# Variants of a minibinder against a DUF3368 domain-containing protein

The starting design was an 80-residue minibinder with four helices, modelled against a largely basic surface of a DUF3368 domain-containing protein from Gammaproteobacteria.

Target sequence: MSIIIADASPLIALATIGRLRLLQNLYQNVVIPRAVEKELKIDSHMRGAEELKQAIEEGWLKVSKHTFESASFFQLLHILDRGETEAIFLTELIEKTQPYQFLLIDERKGRKIAKKRGIKIAGSGAVLLAAKKKGFITSVKNELESMTTKGYRLSKALKQRLLELSGE

Starting design: NEEELYKTYYEKKAQLKDFMKKHMGIEVSDDFDHNEAFFDTEDYLVDNPGVSKEVILEAIDILDIFVNDVDIEYLLSLAQ

A model of the two together, with the target as the first chain:
């Protein structure tokens, strides 16, 4: 039984384009820390909030209740937001007791820090690539365009690399 | 590693603010979003191909802590 841990930004991006269920289809179970849950604003009228709320109600998107109060945790908060910091520390905690597939994270500094700490990471683009390979979507390009049209910024290098990898 | 990373982060953030003012003509607040600043800087470098290789390399040195290796490789390709 494998899991992924997720930061808020990629969850919001996927929910906003109506593709949050790709995570269930590909990876089965997603765990988020409390700070990430708060960032998702599931009880709001924001785009994607209903899909996120439904995922929690169905039980495949789970909220961890663990809290972090170490000195190293507070030091990291000086350079990452709370959601990213909790996601990194939750991943390390989970790794101690069970396997995980990766931490889903798009924010660049958070990705770099997670990698230096030995955490396996993937971004929303990797989710789209995997979804196309499995036949859950037909075009990575169309999904990326939908994300950017809805305000989710992606670097030129990342978009170019993802289209190259997808054969588009 | 966190204490060193914290110090480096703030140094590079200050350098990015100065870079944006000096080269791009953009003033940002001290609590600016470094992710948006990266996107704005990338757009500037792409939209201004006359910018010197020295300025591009300066941007790369500043941005290194904030971006992925694929972004660095792309920015280096602009300096070619």
């Amino acid at each position: 039984m494998s899991i992924i841990i997720a930061d808020a930004s990629p969850l919001i991006a996927l929910a906003t384009i109506g593709r949050l269920r790709l995570l269930q289809n590909l990876y089965q179970n997603v765990v988020i820390p409390r700070a990430v849950e708060k960032e998702l604003k599931i009880d709001s009228h924001m785009r994607g909030a209903e899909e996120l709320k439904q995922a929690i109600e169905e039980g495949w998107l789970k909220v961890s209740k663990h809290t972090f109060e170490s000195a190293s945790f507070f030091q990291l908060l000086h350079i990452l937001d709370r959601g990213e910091t909790e996601a990194i520390f939750l991943t390390e905690l989970i790794e101690k007791t069970q396997p995980y597939q990766f931490l889903l994270i798009d924010e660049r500094k958070g990705r770099k820090i997670a990698k230096k700490r030995g955490i396996k990471i993937a971004g929303s683009g990797a989710v789209l690539l995997a979804a196309k390979k499995k036949g859950f979507i037909t075009s990575v390009k169309n999904e990326l365009e939908s994300m950017t049209t809805k305000g989710y910024r992606l670097s030129k290098a990342l978009k170019q690399r993802l289209l190259e990898l997808s054969g588009e | 590693n966190e204490e060193e990373l914290y110090k480096t982060y703030y140094e590079k953030k200050a350098q990015l603010k100065d870079f944006m003012k000096k080269h791009m003509g953009i003033e940002v607040s001290d609590d600016f979003d470094h992710n948006e600043a990266f996107f704005d800087t990338e757009d500037y470098l792409v939209d201004n191909p006359g910018v010197s290789k020295e300025v591009i390399l300066e941007a790369i040195d500043i941005l290194d802590i904030f971006v992925n290796d694929v972004d660095i490789e792309y920015l280096l390709s602009l300096a070619q």

Binder helix 1 lay against target H78, I79 and I113. Helix 2 placed F38 and F39 near target R108 and the R153–S155 loop, with several acidic residues facing R153. Helix 3 and the following loop met the target helix carrying R108, K109, R111 and K112, while helix 4 reached R108 and S155–A157. The structures and binding effects described here, however plausible, were computed rather than measured. Each variant was built on the best design so far, called the baseline.

1. V67→R replaced a loop valine that rested on target R108 and made a backbone hydrogen bond to K112. Compared with the starting design, the edit was predicted to reduce affinity, and it was not kept. The variant could not be placed reliably on the target, so its contacts were unknown. An added positive charge was probably unwelcome among these basic residues.

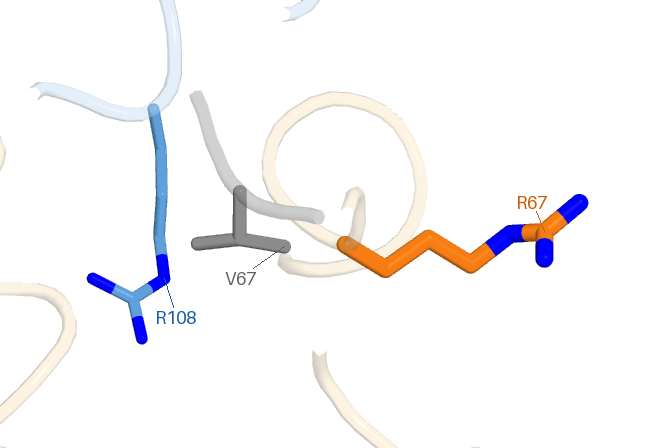
V67→R beside target R108, with the old side chain in gray, the new one in orange and the target residue in blue. The close-ups each come from a single predicted structure, whose polar contacts are dashed; the text follows the consensus of the predictions, so the two can differ.

2. L5→F + I65→W enlarged two side chains: L5 in helix 1 lay against target I79 and I113, and I65 in helix 3 only grazed K109 and K112. The pair weakened predicted binding and was discarded. No dependable model of the complex emerged. Either ring may have been too bulky, but their effects could not be separated.

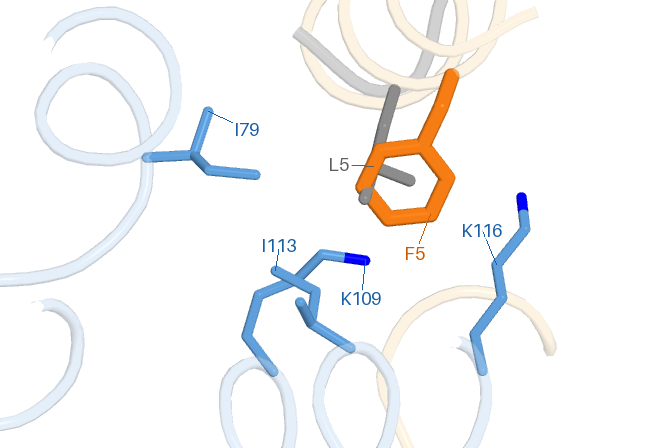
L5→F with target I79, K109, I113 and K116.

3. F39→D put an acid in place of the helix 2 ring that contacted target R108, R153, L154 and S155. The computed outcome was a large loss of binding, and the starting design remained the baseline. The bound arrangement was uncertain. Although its charge complemented the arginines, a short aspartate presumably could not replace the broad packing surface of an aromatic ring.

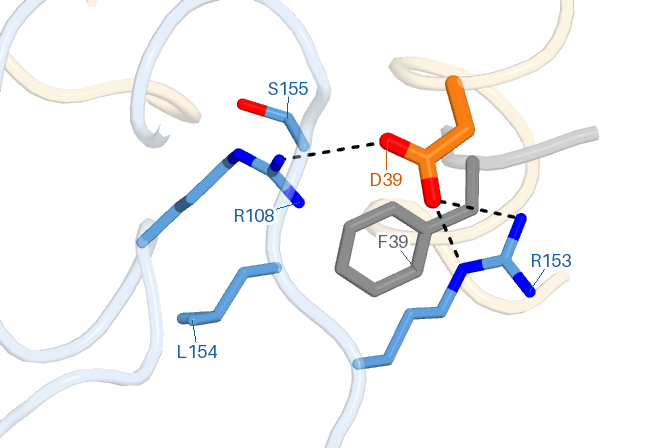
F39→D with target R108, R153, L154 and S155.

4. Y6→V + F38→A trimmed two aromatic residues, Y6 in helix 1 against target I79 and F38 in helix 2 against R108 and S155. Relative to the baseline, the pair was predicted to enhance affinity greatly, and both edits were carried forward. V6 touched target Q75, H78 and I79, whereas A38 scarcely reached R108. Binder E2 gained contacts with target S72 and Q75, although binder Y9, Y10 and H34 each lost a hydrogen bond. Smaller side chains may have let the helices settle more favorably, but neither edit could be credited alone.

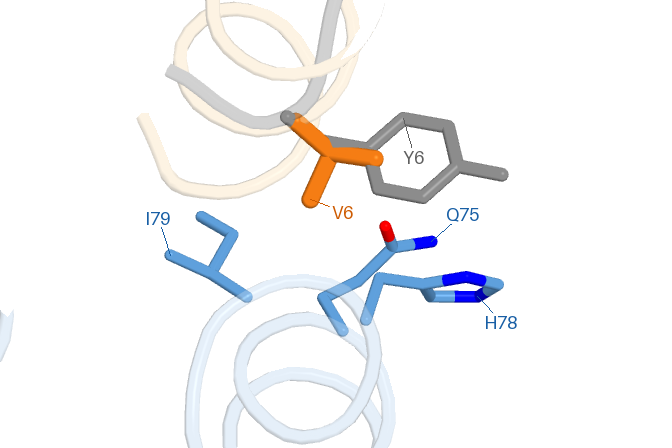
Y6→V with target Q75, H78 and I79.

5. F39→E substituted glutamate for the ring lying across target R108 and the R153–S155 loop. The edit weakened modelled binding severely and was not retained. E39 formed salt bridges with target R108 and R153 and still touched S155, but no longer reached L154. The new ion pairs apparently did not repay the loss of aromatic packing and the cost of partly burying a carboxylate.

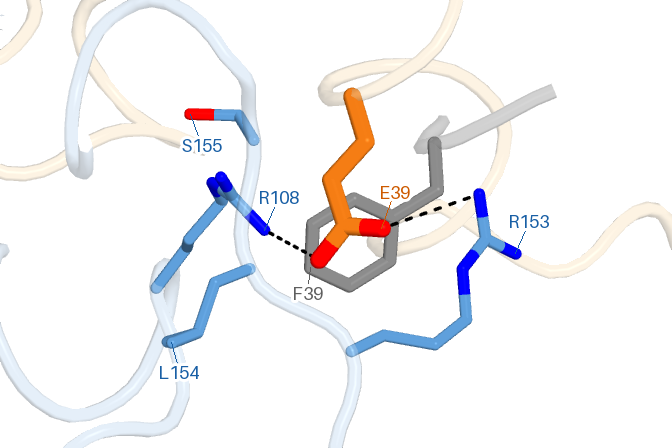
F39→E with target R108, R153, L154 and S155.

6. Y74→L exchanged a helix 4 tyrosine that leaned on target A157. The predicted result was essentially no change in binding, and the baseline stood. L74 kept that contact, while salt bridges appeared from binder D47 and E73 to target K156 and R161, respectively. Leucine seemed sufficient to cover the small alanine side chain.

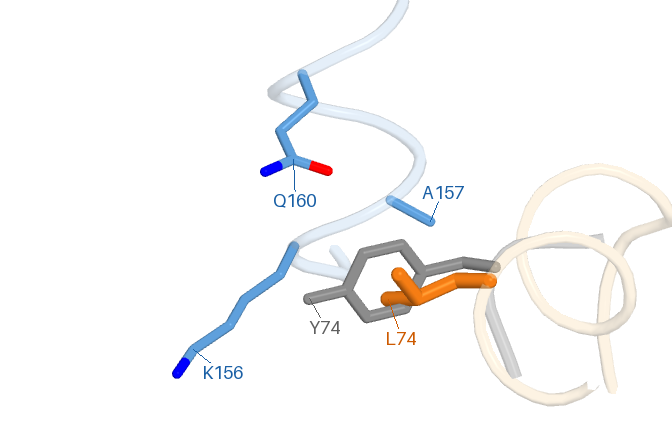
Y74→L with target K156, A157 and Q160.

7. H34→D replaced a helix 2 histidine that touched target K109 and hydrogen-bonded to it. Compared with the baseline, the edit was predicted to enhance affinity, and this variant became the new baseline. D34 stayed against the lysine and now formed a salt bridge with it. That attraction probably outweighed the repulsion from target E107, which lay close to the new carboxylate.

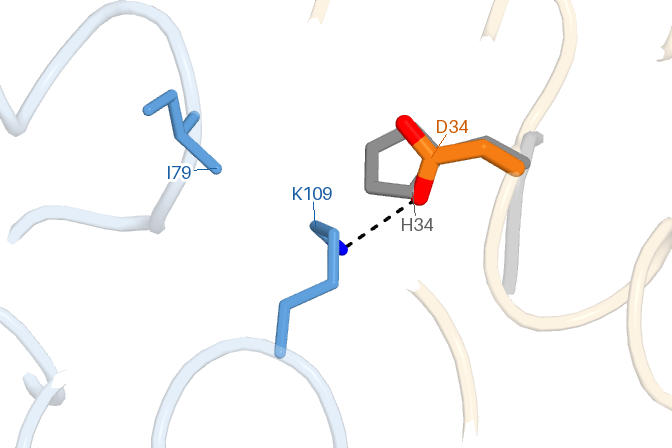
H34→D with target I79 and K109.

8. E2→D + F66→L altered helices 1 and 3. E2 had contacted target S72, Q75 and L76 and paired with R117, while F66 had rested on K109. Together the edits sharply weakened predicted binding, and neither was kept. D2 retained the S72 hydrogen bond and R117 salt bridge but packed only against L76, and L66 made little contact with target R108 or K109. Binder L5 also lost target I79. Reduced packing at either edited site could have been responsible.

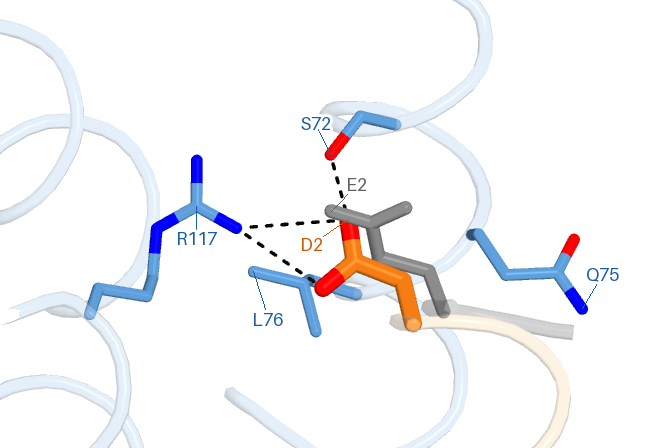
E2→D with target S72, Q75, L76 and R117.

9. F39→E, now on the baseline carrying D34, again removed the ring that met target R108, R153, L154 and S155. The modelled outcome was a large loss of binding, so F39 stayed. This time E39 engaged only target R153, through packing and a salt bridge. Similar penalties on two backgrounds suggested that charge pairing was a poor substitute for a ring here.

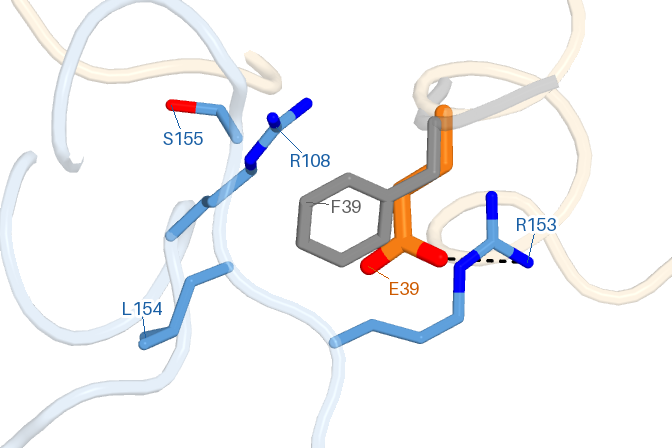
F39→E among target R108, R153, L154 and S155.

10. D71→S neutralized a helix 4 aspartate that formed a salt bridge with target R108 and a hydrogen bond with S155. Against the baseline, the edit was predicted to reduce affinity greatly, and it was dropped. S71 kept the hydrogen bond but not the salt bridge, and binder V6 and Y10 lost contacts with target Q75 and H78, respectively. The simplest reading was that the interface depended on a carboxylate at this position to hold R108.

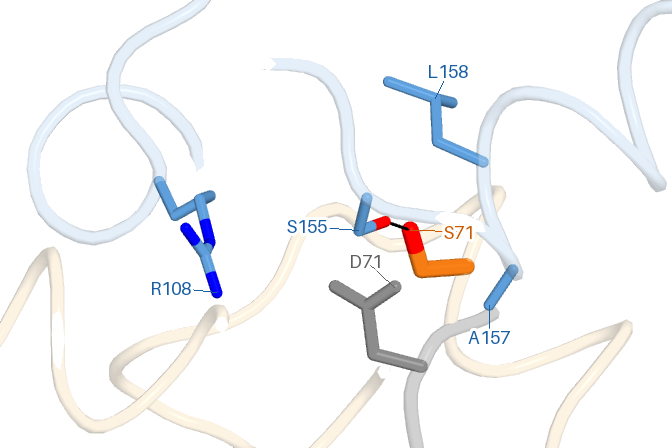
D71→S with target R108, S155, A157 and L158.

11. A38→W + D64→E changed two residues in marginal contact, A38 in helix 2 near target R108 and D64 in helix 3 near K112. The pair weakened computed binding substantially and was set aside. W38 lay against R108, and E64 made a backbone hydrogen bond to K112. These added contacts did not explain the loss, although the result was consistent with variant 4 in hinting that bulk at binder position 38 was unfavorable.

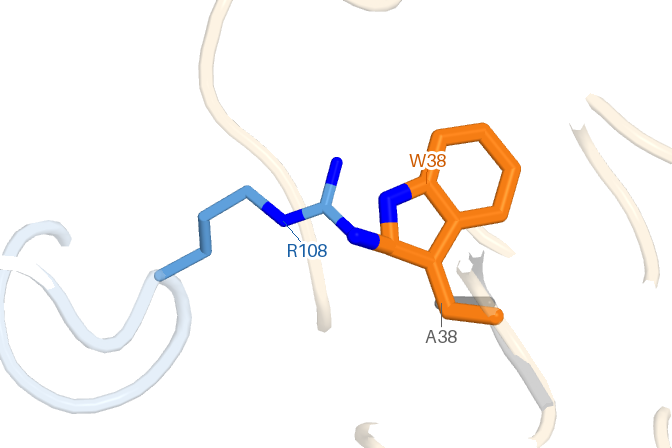
A38→W with target R108.

12. N35→Y + D71→P replaced a helix 2 asparagine that only brushed target E107 and R108, along with the aspartate that bridged R108 and S155. The predicted consequence was a large loss of binding, leaving the baseline unchanged. The complex could not be modelled with confidence. Proline would remove the salt bridge and might distort helix 4, though the tyrosine may also have contributed.

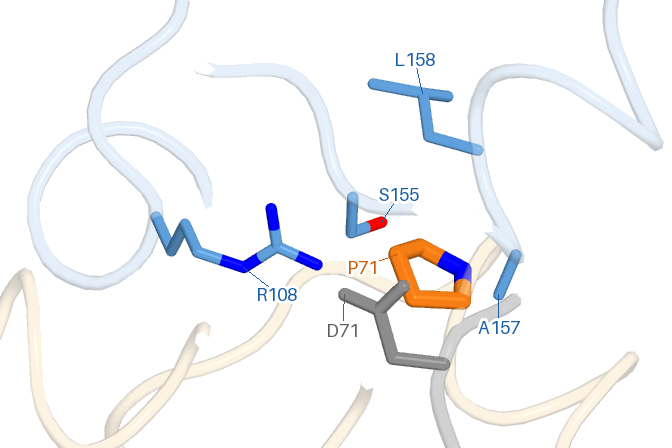
D71→P with target R108, S155, A157 and L158.

13. E2→D + F39→Y shortened the glutamate facing target S72, Q75, L76 and R117, and added a hydroxyl to the ring against R108 and R153–S155. The pair was predicted to preserve affinity at about the baseline level and was not adopted. Y39 kept all of the phenylalanine's partners, supporting the inference that the ring was what mattered. D2 hydrogen-bonded to target S72 and touched Q75, without the R117 salt bridge. Its tolerance here pointed toward F66→L as the costlier edit in variant 8, though that edit was not isolated.

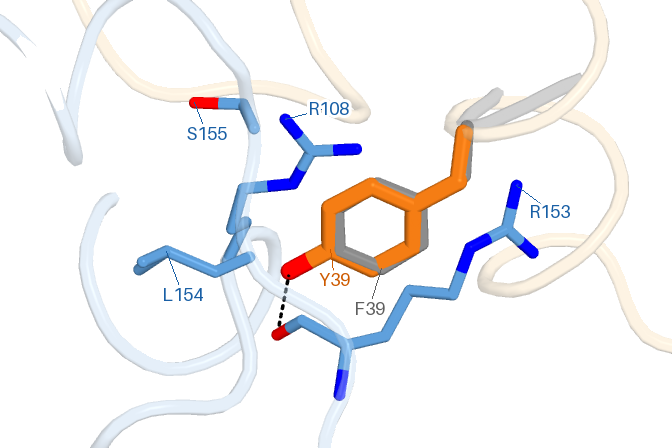
F39→Y with target R108, R153, L154 and S155.

14. N68→E + V70→A changed a loop asparagine that touched target R108 and hydrogen-bonded to R111, and a helix 4 valine nestled against A157, L158 and R161. The edits left predicted binding much as it was and were not carried forward. E68 contacted both R108 and R111, forming a salt bridge with the latter, while A70 only skimmed A157. An electrostatic gain may have offset lost packing, or both effects may have been small.

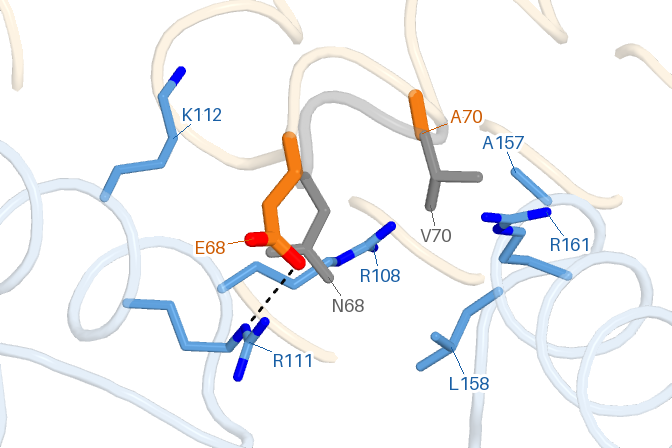
N68→E + V70→A with target R108, R111, K112, A157, L158 and R161.

15. F66→Y added a hydroxyl to the helix 3 ring lying on target K109. The computed outcome was a loss of binding, and F66 was retained. Y66 still covered the lysine and added a backbone hydrogen bond to target R108, while binder Y10 no longer packed against target H78. The contacts gave no clear explanation, though the hydroxyl may have been costly to take out of water.

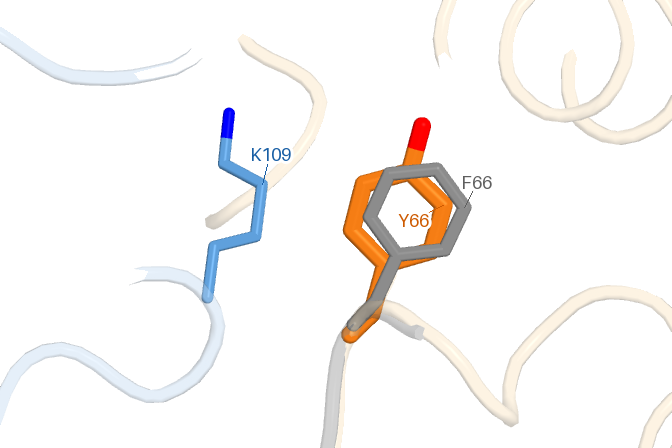
F66→Y with target K109.

16. N35→T replaced the helix 2 asparagine at the fringe of target E107 and R108. Compared with the baseline, the edit was predicted to roughly preserve affinity, and it was not kept. T35 hydrogen-bonded to E107, while binder Y9 lost its packing on target K109. The new bond probably added little, since such polar groups can bond to water instead.

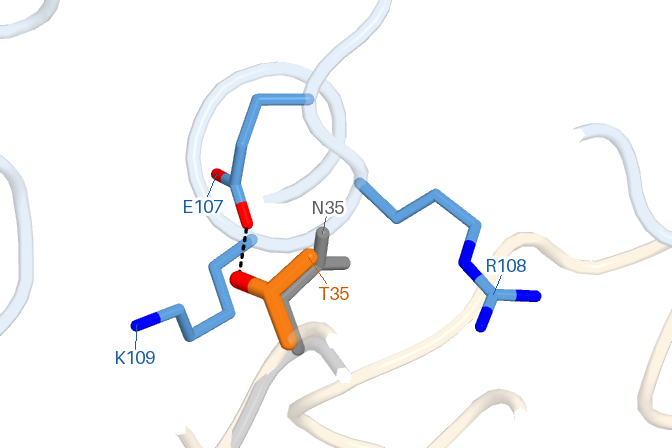
N35→T with target E107, R108 and K109.

17. E36→Q + Y74→L neutralized a helix 2 glutamate paired with target R153 and replaced the tyrosine against A157. The pair left modelled binding about the same, and the baseline stood. Q36 held R153 through a hydrogen bond, L74 still touched A157, and binder D64 gained a salt bridge and a backbone hydrogen bond to target K112. The charge on E36 may have been dispensable because binder D40 and D43 also paired with R153.

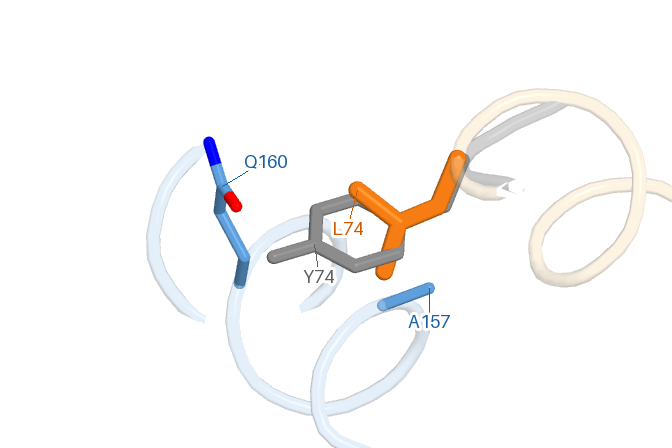
Y74→L with target A157 and Q160.

The best design overall was variant 7, which carried Y6→V + H34→D + F38→A. Its interface was modelled with confidence, and it was predicted to bind far better than the starting design.

Final design: NEEELVKTYYEKKAQLKDFMKKHMGIEVSDDFDDNEAAFDTEDYLVDNPGVSKEVILEAIDILDIFVNDVDIEYLLSLAQ

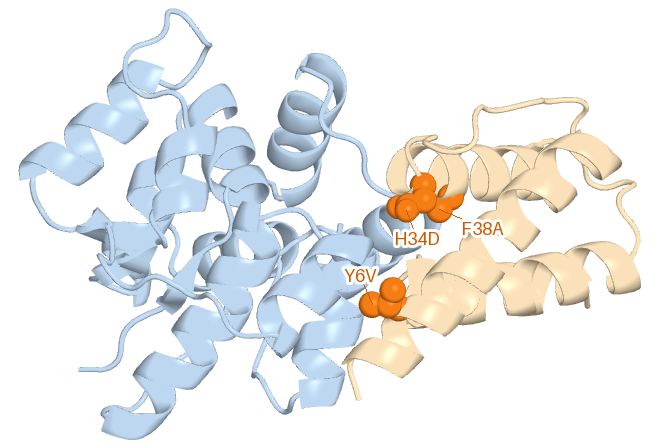
The whole final complex, with the target in pale blue, the binder in pale orange and the side chains that differ from the start as orange spheres.

For this target, the predictions favored aromatic packing combined with well-placed acids. The clearest anchors on the binder were an aromatic ring at position 39, phenylalanine or apparently tyrosine, against target R108 and the R153–S155 loop, and an aspartate at position 71 joining R108 and S155. Target K109 was best served by aspartate at binder position 34 and phenylalanine at 66. Valine at binder position 6, facing target Q75, H78 and I79, and alanine at 38, beside R108, were favored as a pair. Binder positions 35 and 74 tolerated the substitutions tried, as did 2, 36, 68 and 70 within particular pairs.

The predictions disfavored an acid at binder position 39, loss of the acid at 71, arginine at 67 and tyrosine at 66. Evidence from paired edits also argued, less firmly, against leucine at 66 and large rings at 5, 38 or 65. Even on this basic surface, added salt bridges did not make up for losing a well-packed ring.